User: How can a small helical binder grip a surface where exposed aromatic and aliphatic side chains lie among charged ones? The target is a GNAT family acetyltransferase from Prevotella.

Target: MMRIKKITAENVNNAELRNLYESSFPKEERIPYDELKYLLDVMPIDFVAYYDGDVFVGLTMVLNREDFSWGWYFAVKEELRGRGYGQQILTALKEKYADRKLVIDIESPKQTDCNNLEQRCRRYEFYKRNGFRDTQTAKSFEGIDYTILLLGEGTFTQMDYDNIIDDLRKFWKNIPKEDLK

Starting minibinder: SSEASKRAFAKLEKVEREYDKAFKKAKTKEEKREVIEKYLPELFEKMDQSPPKTDFHFKLVAKKMKKALVEVS

Modelled complex:
Amino acid sequence: MMRIKKITAENVNNAELRNLYESSFPKEERIPYDELKYLLDVMPIDFVAYYDGDVFVGLTMVLNREDFSWGWYFAVKEELRGRGYGQQILTALKEKYADRKLVIDIESPKQTDCNNLEQRCRRYEFYKRNGFRDTQTAKSFEGIDYTILLLGEGTFTQMDYDNIIDDLRKFWKNIPKEDLK
Amino acid sequence: SSEASKRAFAKLEKVEREYDKAFKKAKTKEEKREVIEKYLPELFEKMDQSPPKTDFHFKLVAKKMKKALVEVS
């Protein structure tokens, strides 16, 4: 029985939430937590905390775009992993985004010349078990291959992948400069 | 953390360090403008090769350089 709490600029100042965010996502991959107070007001972001009763268990962050929702961050408290919470959170995401496409980008398990193939495959299989489909798209960043997994009806093509990268970069340009730290 | 993000972030840090050193060394507004005009395109070239999760970091450094460009114009 999962309790869901939407995080806003008004309640983002939460030590448990910050601690999970900063321990789960390395600095090179995360928006600094202090920027989220502003960004939650000006960006179409769903930032959600998940509870089992009174126990904080995990978080998600999803970026909402015109055609797609992007699963940007997903974490379960390390000491609570392997207890079905990841599955319960994905079930909640399926329900929340049932009316649209939900995409995630993962490191491609087809790039076997890498140092983390086992991790890539485990992540790929986890999402596949939860109804995500392999779009067979590909992009490389810094020599690392990525693909899109899609949840929901419809298609997601290579052109769609190319376009969402361009759209994201345009989106960042439209955030007012004076409000960033 | 992913290897792509680490590589991108290292390139970002290197560009920023080189920019900071050159900008500090420049004495005139024209010299400072030349430093910004050298490094800003290099920053965007690195951003184009980076995974999307690092884009925010590149934007922050770009904001720093663009702010400096306004000040020396």
């Amino acid at each position: 029985m999962m309790r869901i709490k939407k995080i806003t600029a008004e309640n983002v100042n939460n030590a448990e939430l910050r601690n999970l965010y900063e321990s789960s996502f390395p600095k090179e991959e995360r928006i600094p937590y202090d920027e989220l107070k502003y960004l939650l007001d000006v960006m179409p972001i769903d930032f959600v905390a998940y509870y089992d009763g009174d126990v904080f268990v995990g978080l998600t962050m999803v970026l909402n775009r015109e055609d797609f929702s992007w699963g940007w961050y997903f974490a379960v408290k390390e000491e609570l992993r392997g207890r079905g919470y990841g599955q319960q959170i994905l079930t909640a995401l399926k329900e929340k985004y049932a009316d649209r496409k939900l995409v995630i980008d993962i490191e491609s398990p087809k790039q076997t010349d890498c140092n983390n193939l086992e991790q890539r495959c485990r992540r790929y299989e986890f999402y596949k078990r939860n109804g995500f489909r392999d779009t067979q798209t590909a992009k490389s960043f810094e020599g690392i291959d990525y693909t899109i997994l899609l949840l929901g009806e419809g298609t997601f093509t290579q052109m769609d992948y190319d376009n969402i990268i361009d759209d994201l970069r345009k989106f960042w340009k439209n955030i007012p400069k004076e409000d960033l730290k | 953390s992913s290897e792509a993000s680490k590589r991108a972030f290292a390139k970002l840090e290197k560009v920023e360090r080189e920019y900071d050193k050159a900008f500090k060394k420049a004495k005139t507004k024209e010299e400072k403008r030349e430093v910004i005009e050298k490094y800003l395109p290099e920053l965007f070239e690195k951003m184009d090769q980076s995974p999307p999760k690092t884009d925010f970091h590149f934007k922050l450094v770009a904001k720093k350089m663009k702010k400096a460009l306004v000040e020396v114009s």

Advisor: It has to cover nonpolar patches while giving nearby charges a partner or access to water. All structures and binding outcomes here are predictions from modelled complexes, not measurements. Each trial makes substitutions in the template, the best binder so far.

User: True or false: Lys11 to Arg with Ser50 to Val changes binding very little.

Advisor: False; predicted binding deteriorates sharply. Arg11 preserves the salt bridge to target Glu142, but Val50, in a loop, loses the backbone hydrogen bond to target Arg169. The binder shifts, and its first helix leaves target Ile144 and Tyr146. Neither substitution can be blamed alone.

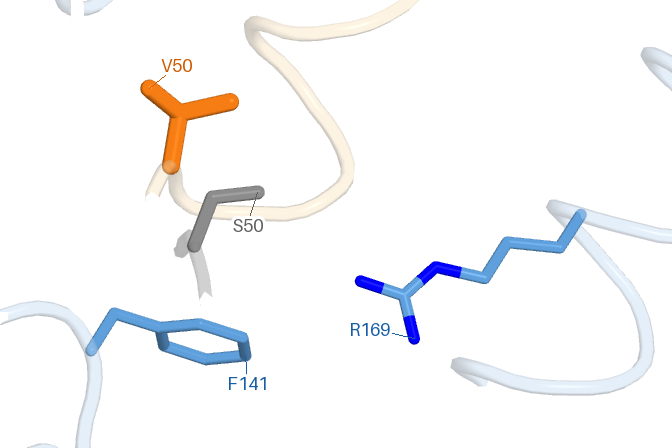
Ser50 to Val near target Phe141 and Arg169, with the old side chain gray, the new orange and target residues blue. Dashes in these pictures mark polar contacts in a single prediction; only those that persist from model to model count as bonds in the text.

User: Explain what Ser50 to Leu does by itself.

Advisor: It greatly impairs predicted binding. The model finds no reliable placement for the binder, so new contacts cannot be read. The loop may need a small polar residue to present its backbone to target Arg169.

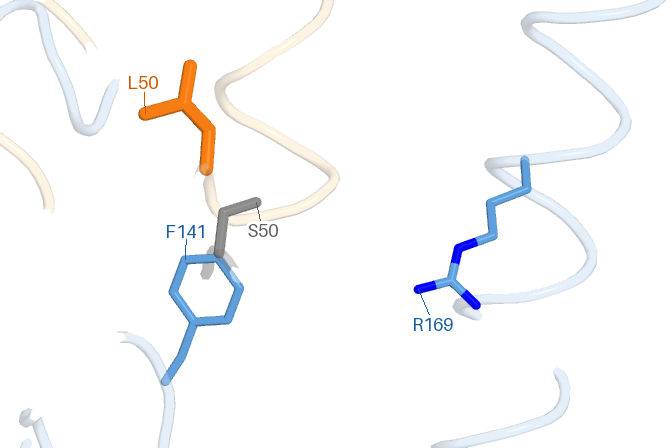
Ser50 to Leu with target Phe141 and Arg169.

User: What happens with Glu13 to Asp and Met47 to Glu?

Advisor: Predicted binding decreases steeply, and the docking becomes uncertain. Glu13 has no lasting target contact, whereas Met47, in the second helix, rests against target Arg169 and hydrogen-bonds to it through the backbone. Losing methionine's nonpolar chain is a plausible cause, but is not isolated.

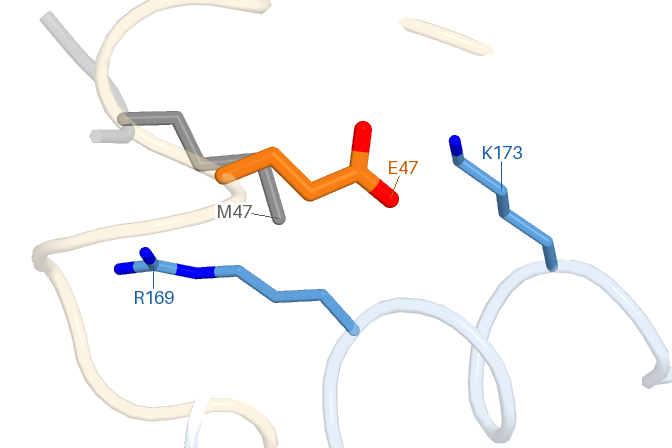
Met47 to Glu, overlaid on the template's pose, with target Arg169 and Lys173.

User: Would Ala8 to Arg with Ser50 to Ala hurt?

Advisor: Yes, it is predicted to hurt badly. Position 8 goes from grazing target Glu142 to forming a salt bridge with it. Ala50, however, touches target Phe141 and loses the Arg169 hydrogen bond as the binder repositions. An added ion pair does not guarantee a better interface.

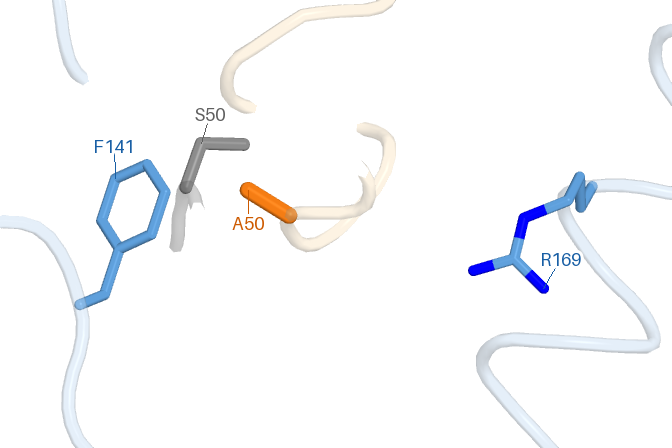
Ser50 to Ala beside target Phe141 and Arg169.

User: Sort Met47 to Val with Ser50 to Arg: stronger, weaker or no change.

Advisor: Weaker, the model predicts. Arg50 keeps the backbone bond to target Arg169 and reaches target Glu28 and Glu142. But Val47 loses methionine's contacts, and the first helix again leaves target Ile144 and Tyr146. Keeping that backbone bond is apparently insufficient.

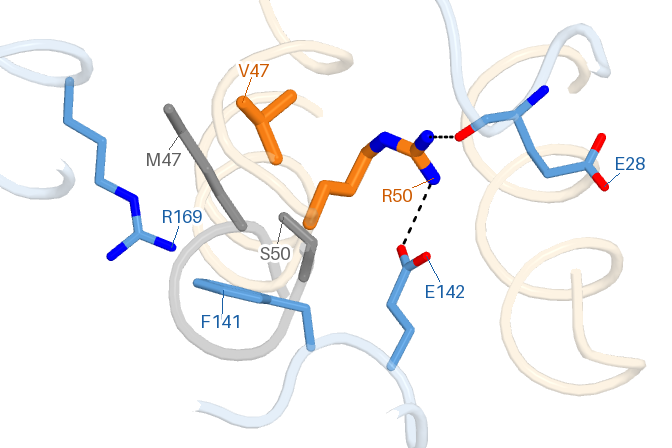
Ser50 to Arg and Met47 to Val with target Glu28, Phe141, Glu142 and Arg169.

User: Does the Lys59 to Pro variant bind less well than the template?

Advisor: Yes, far less well in the prediction, with no dependable bound arrangement. Lys59 lies against target Trp172 and Ile175. Proline lacks both its reach and a backbone NH, so it probably disrupts the third helix.

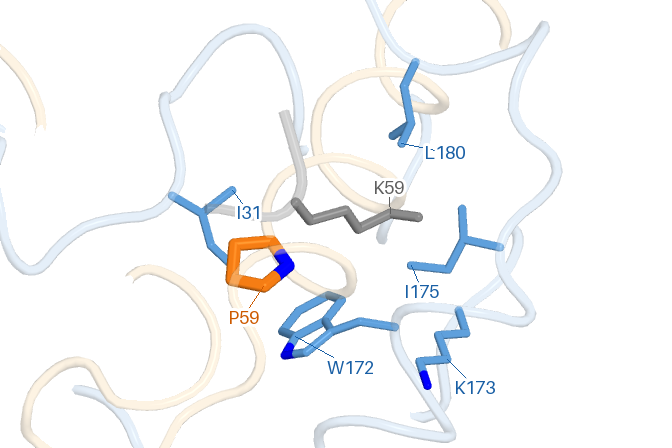
Lys59 to Pro, overlaid on the template's pose, near target Trp172, Ile175 and Leu180.

User: True or false: Glu3 to Gln with Ala8 to Val makes little difference.

Advisor: False; computed binding deteriorates greatly. Gln3 still touches target Ile144, and Val8 now presses against target Glu142. Meanwhile, binder Lys11 stops packing against Glu142 and binder Gln49 loses its backbone bond to it. Crowding is possible, though these contacts do not clearly explain so large a loss.

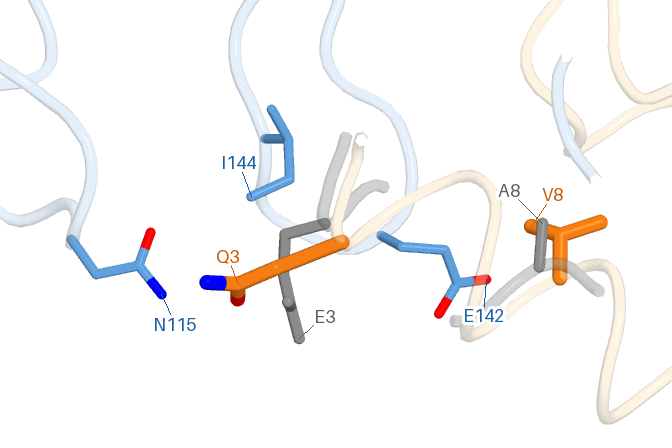
Glu3 to Gln and Ala8 to Val with target Asn115, Glu142 and Ile144.

User: Explain what Pro52 to Phe does.

Advisor: It leaves predicted binding about unchanged. Pro52, at the start of the third helix, touches target Phe141 and Ile165. Phenylalanine keeps Ile165 and trades Phe141 for target Trp70, Trp72 and Leu168. This nonpolar patch seems to accept a larger ring without rewarding it.

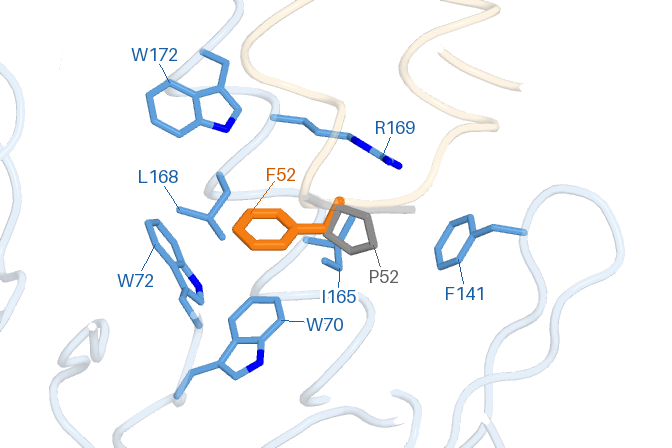
Pro52 to Phe among target Trp70, Trp72, Phe141, Ile165 and Leu168.

User: What happens with His57 to Asp?

Advisor: Predicted binding falls steeply, leaving the binder's placement unresolved. His57, in the third helix, hydrogen-bonds to the backbone of target Lys27 and Arg30 and touches Pro32. Aspartate is shorter and cannot donate hydrogen bonds to carbonyls, and nearby target glutamates may repel it.

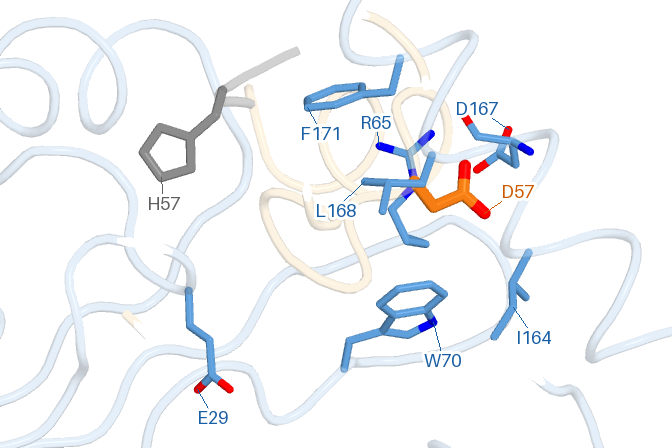
His57 to Asp, overlaid on the template's pose, with target residues including Glu29, Arg65 and Trp70.

User: Would Pro52 to Asp hurt?

Advisor: Yes, severely, according to the model, which yields no trustworthy complex. Since proline and phenylalanine both suit this spot, the likely cost is burying a charge beside target Phe141 and Ile165.

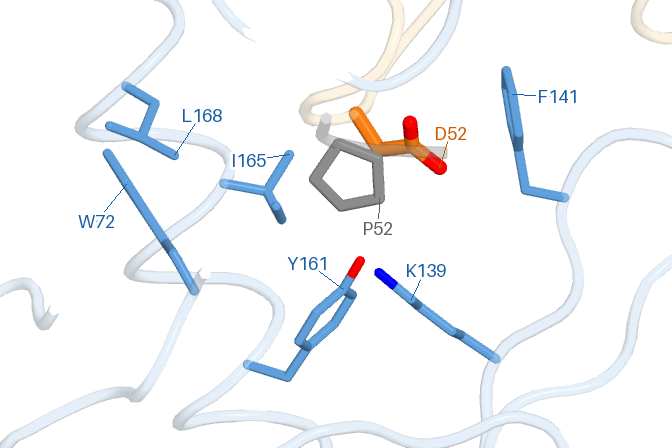
Pro52 to Asp near target Trp72, Phe141, Ile165 and Leu168.

User: Is Met47 to Pro with Asp55 to Phe stronger, weaker or no change?

Advisor: Much weaker in the prediction, with no settled binding mode. Both original residues engage target Arg169. Phenylalanine cannot replace the salt bridge from Asp55, and proline may distort the second helix; their effects cannot be separated.

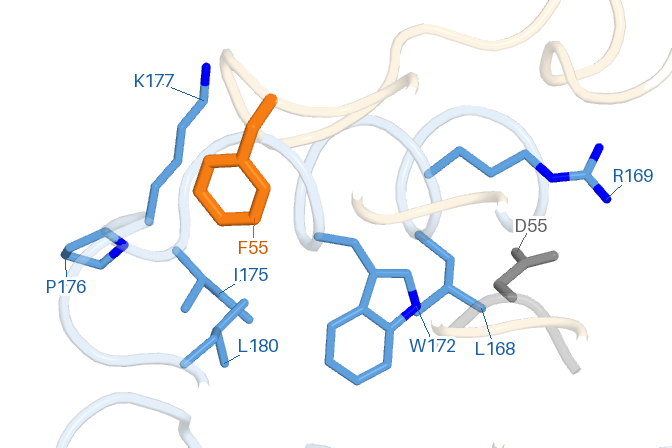
Asp55 to Phe, overlaid on the template's pose, near target Leu168, Arg169 and Trp172.

User: Does the Phe56 to Lys variant bind less well?

Advisor: Yes, predicted binding is weaker. Phe56, in the third helix, nestles among target Ile31, Pro32, Glu35, Leu39 and Trp172. Lysine gains a salt bridge to Glu35 but loses Pro32 and Leu39, suggesting that filling this pocket matters more than pairing the charge at its edge.

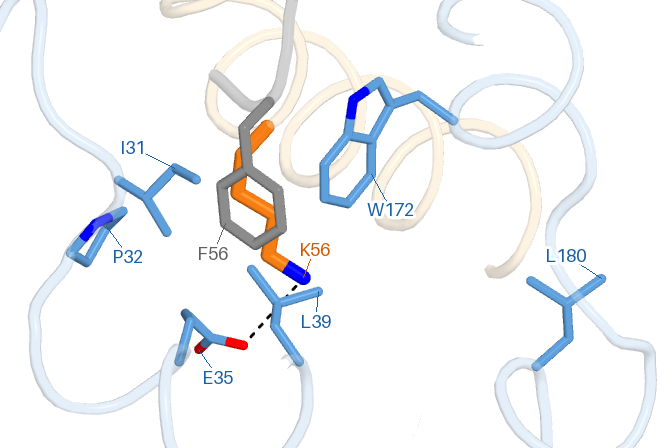
Phe56 to Lys with target Ile31, Pro32, Glu35, Leu39 and Trp172.

User: True or false: Lys59 to Tyr changes binding very little.

Advisor: False; predicted binding improves, and this variant becomes the template. Tyrosine meets the same target residues, Trp172 and Ile175, while binder Lys66 gains contact with target Leu180. A broad ring probably covers this nonpolar surface better than lysine and, unlike proline, preserves the helix.

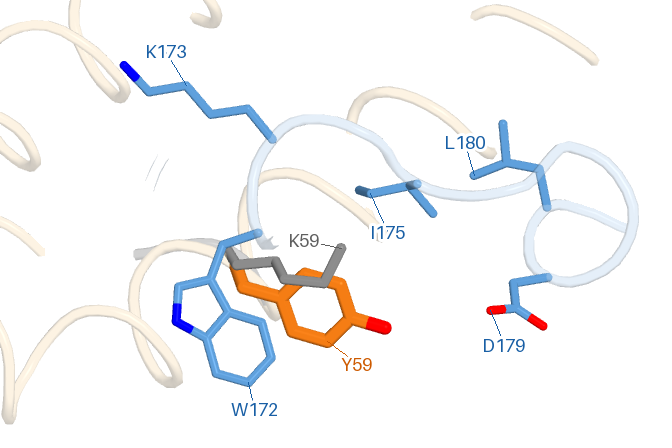
Lys59 to Tyr near target Trp172, Ile175 and Leu180.

User: Explain what Phe56 to Tyr does.

Advisor: It leaves computed binding essentially unchanged, so the template keeps Phe56. Tyrosine retains the pocket contacts and adds a hydrogen bond to target Glu35. That bond may only repay the cost of taking the hydroxyl out of water.

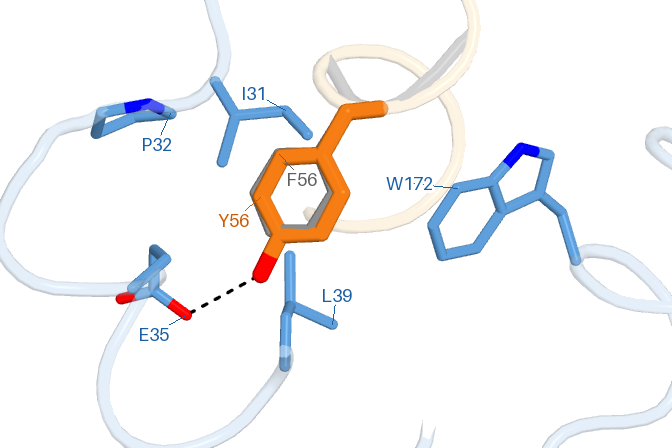
Phe56 to Tyr with target Ile31, Pro32, Glu35, Leu39 and Trp172.

User: What happens with Phe44 to Tyr and Lys46 to Gln?

Advisor: Predicted binding increases, and both second-helix substitutions join Tyr59 in the template. Tyr44 rests against target Lys173, as phenylalanine did. Gln46 hydrogen-bonds to target Glu142, where lysine had no stable partner. Binder Pro52 and Lys53 also gain contact with target Trp72. The pair may seat the binder better, but neither earns sole credit.

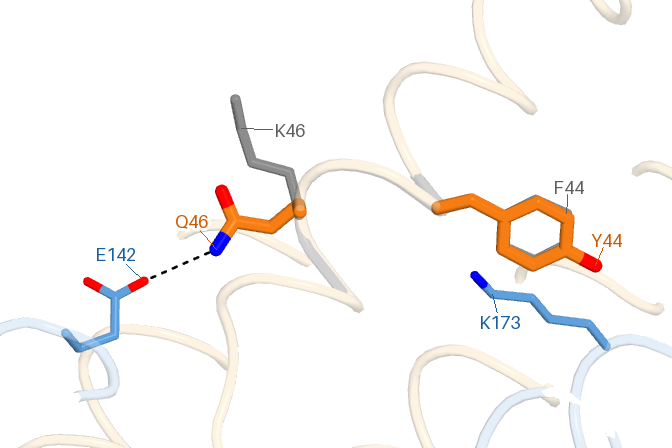
Phe44 to Tyr and Lys46 to Gln with target Glu142 and Lys173.

User: Would Ser5 to Gly hurt?

Advisor: No, the prediction shows no real effect, and Ser5 stays. In the first helix, serine touches target Glu28 and Glu29 and hydrogen-bonds to Glu29. Glycine gives up the packing but bonds to Glu29 through its backbone, which may compensate.

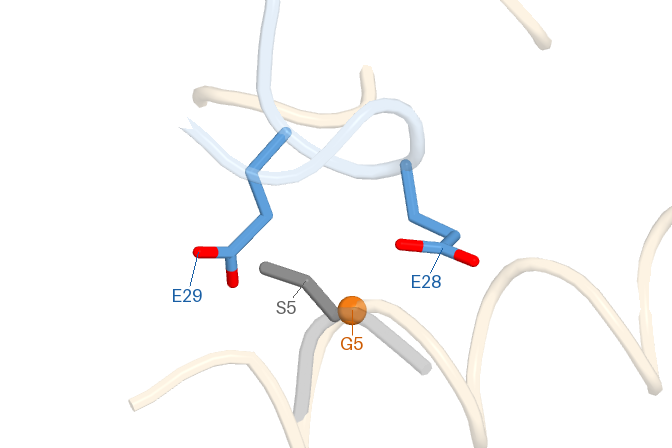
Ser5 to Gly beside target Glu28 and Glu29.

User: Which design is best overall, and what does this target want?

Advisor: The best carries Phe44 to Tyr, Lys46 to Gln and Lys59 to Tyr. It is predicted to bind far better than the start, with a confidently modelled interface.

Final minibinder: SSEASKRAFAKLEKVEREYDKAFKKAKTKEEKREVIEKYLPELYEQMDQSPPKTDFHFYLVAKKMKKALVEVS

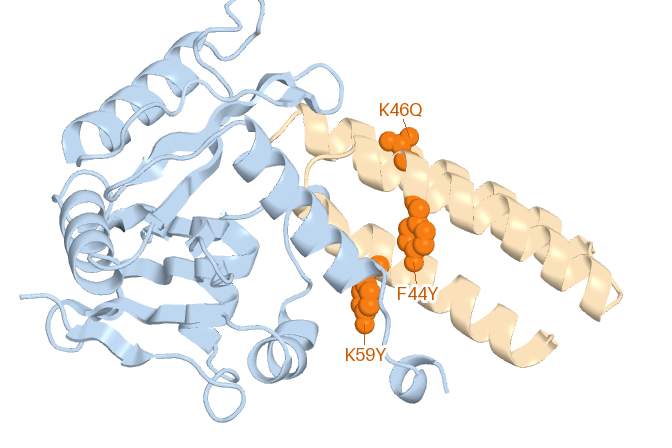
The whole final complex, with the target pale blue, the binder pale orange and substituted side chains as orange spheres.

The predictions favor nonpolar coverage from the binder's third helix: an aromatic ring at 56 in the target's Ile31, Pro32 and Leu39 pocket, tyrosine at 59 against target Trp172 and Ile175, and proline or phenylalanine at 52 beside target Ile165.

Around that core, they favor His57 for bonding to the target backbone, Ser50 in the loop facing target Arg169, and Tyr44 together with Gln46. Binder Met47 and Asp55, also by Arg169, and the small Ala8 near target Glu142 appear worth keeping, though they are only changed in pairs. Position 5 tolerates serine or glycine.

They disfavor aspartate at 52 or 57, lysine at 56, leucine at 50, proline at 59, and new salt bridges that come at the expense of existing packing.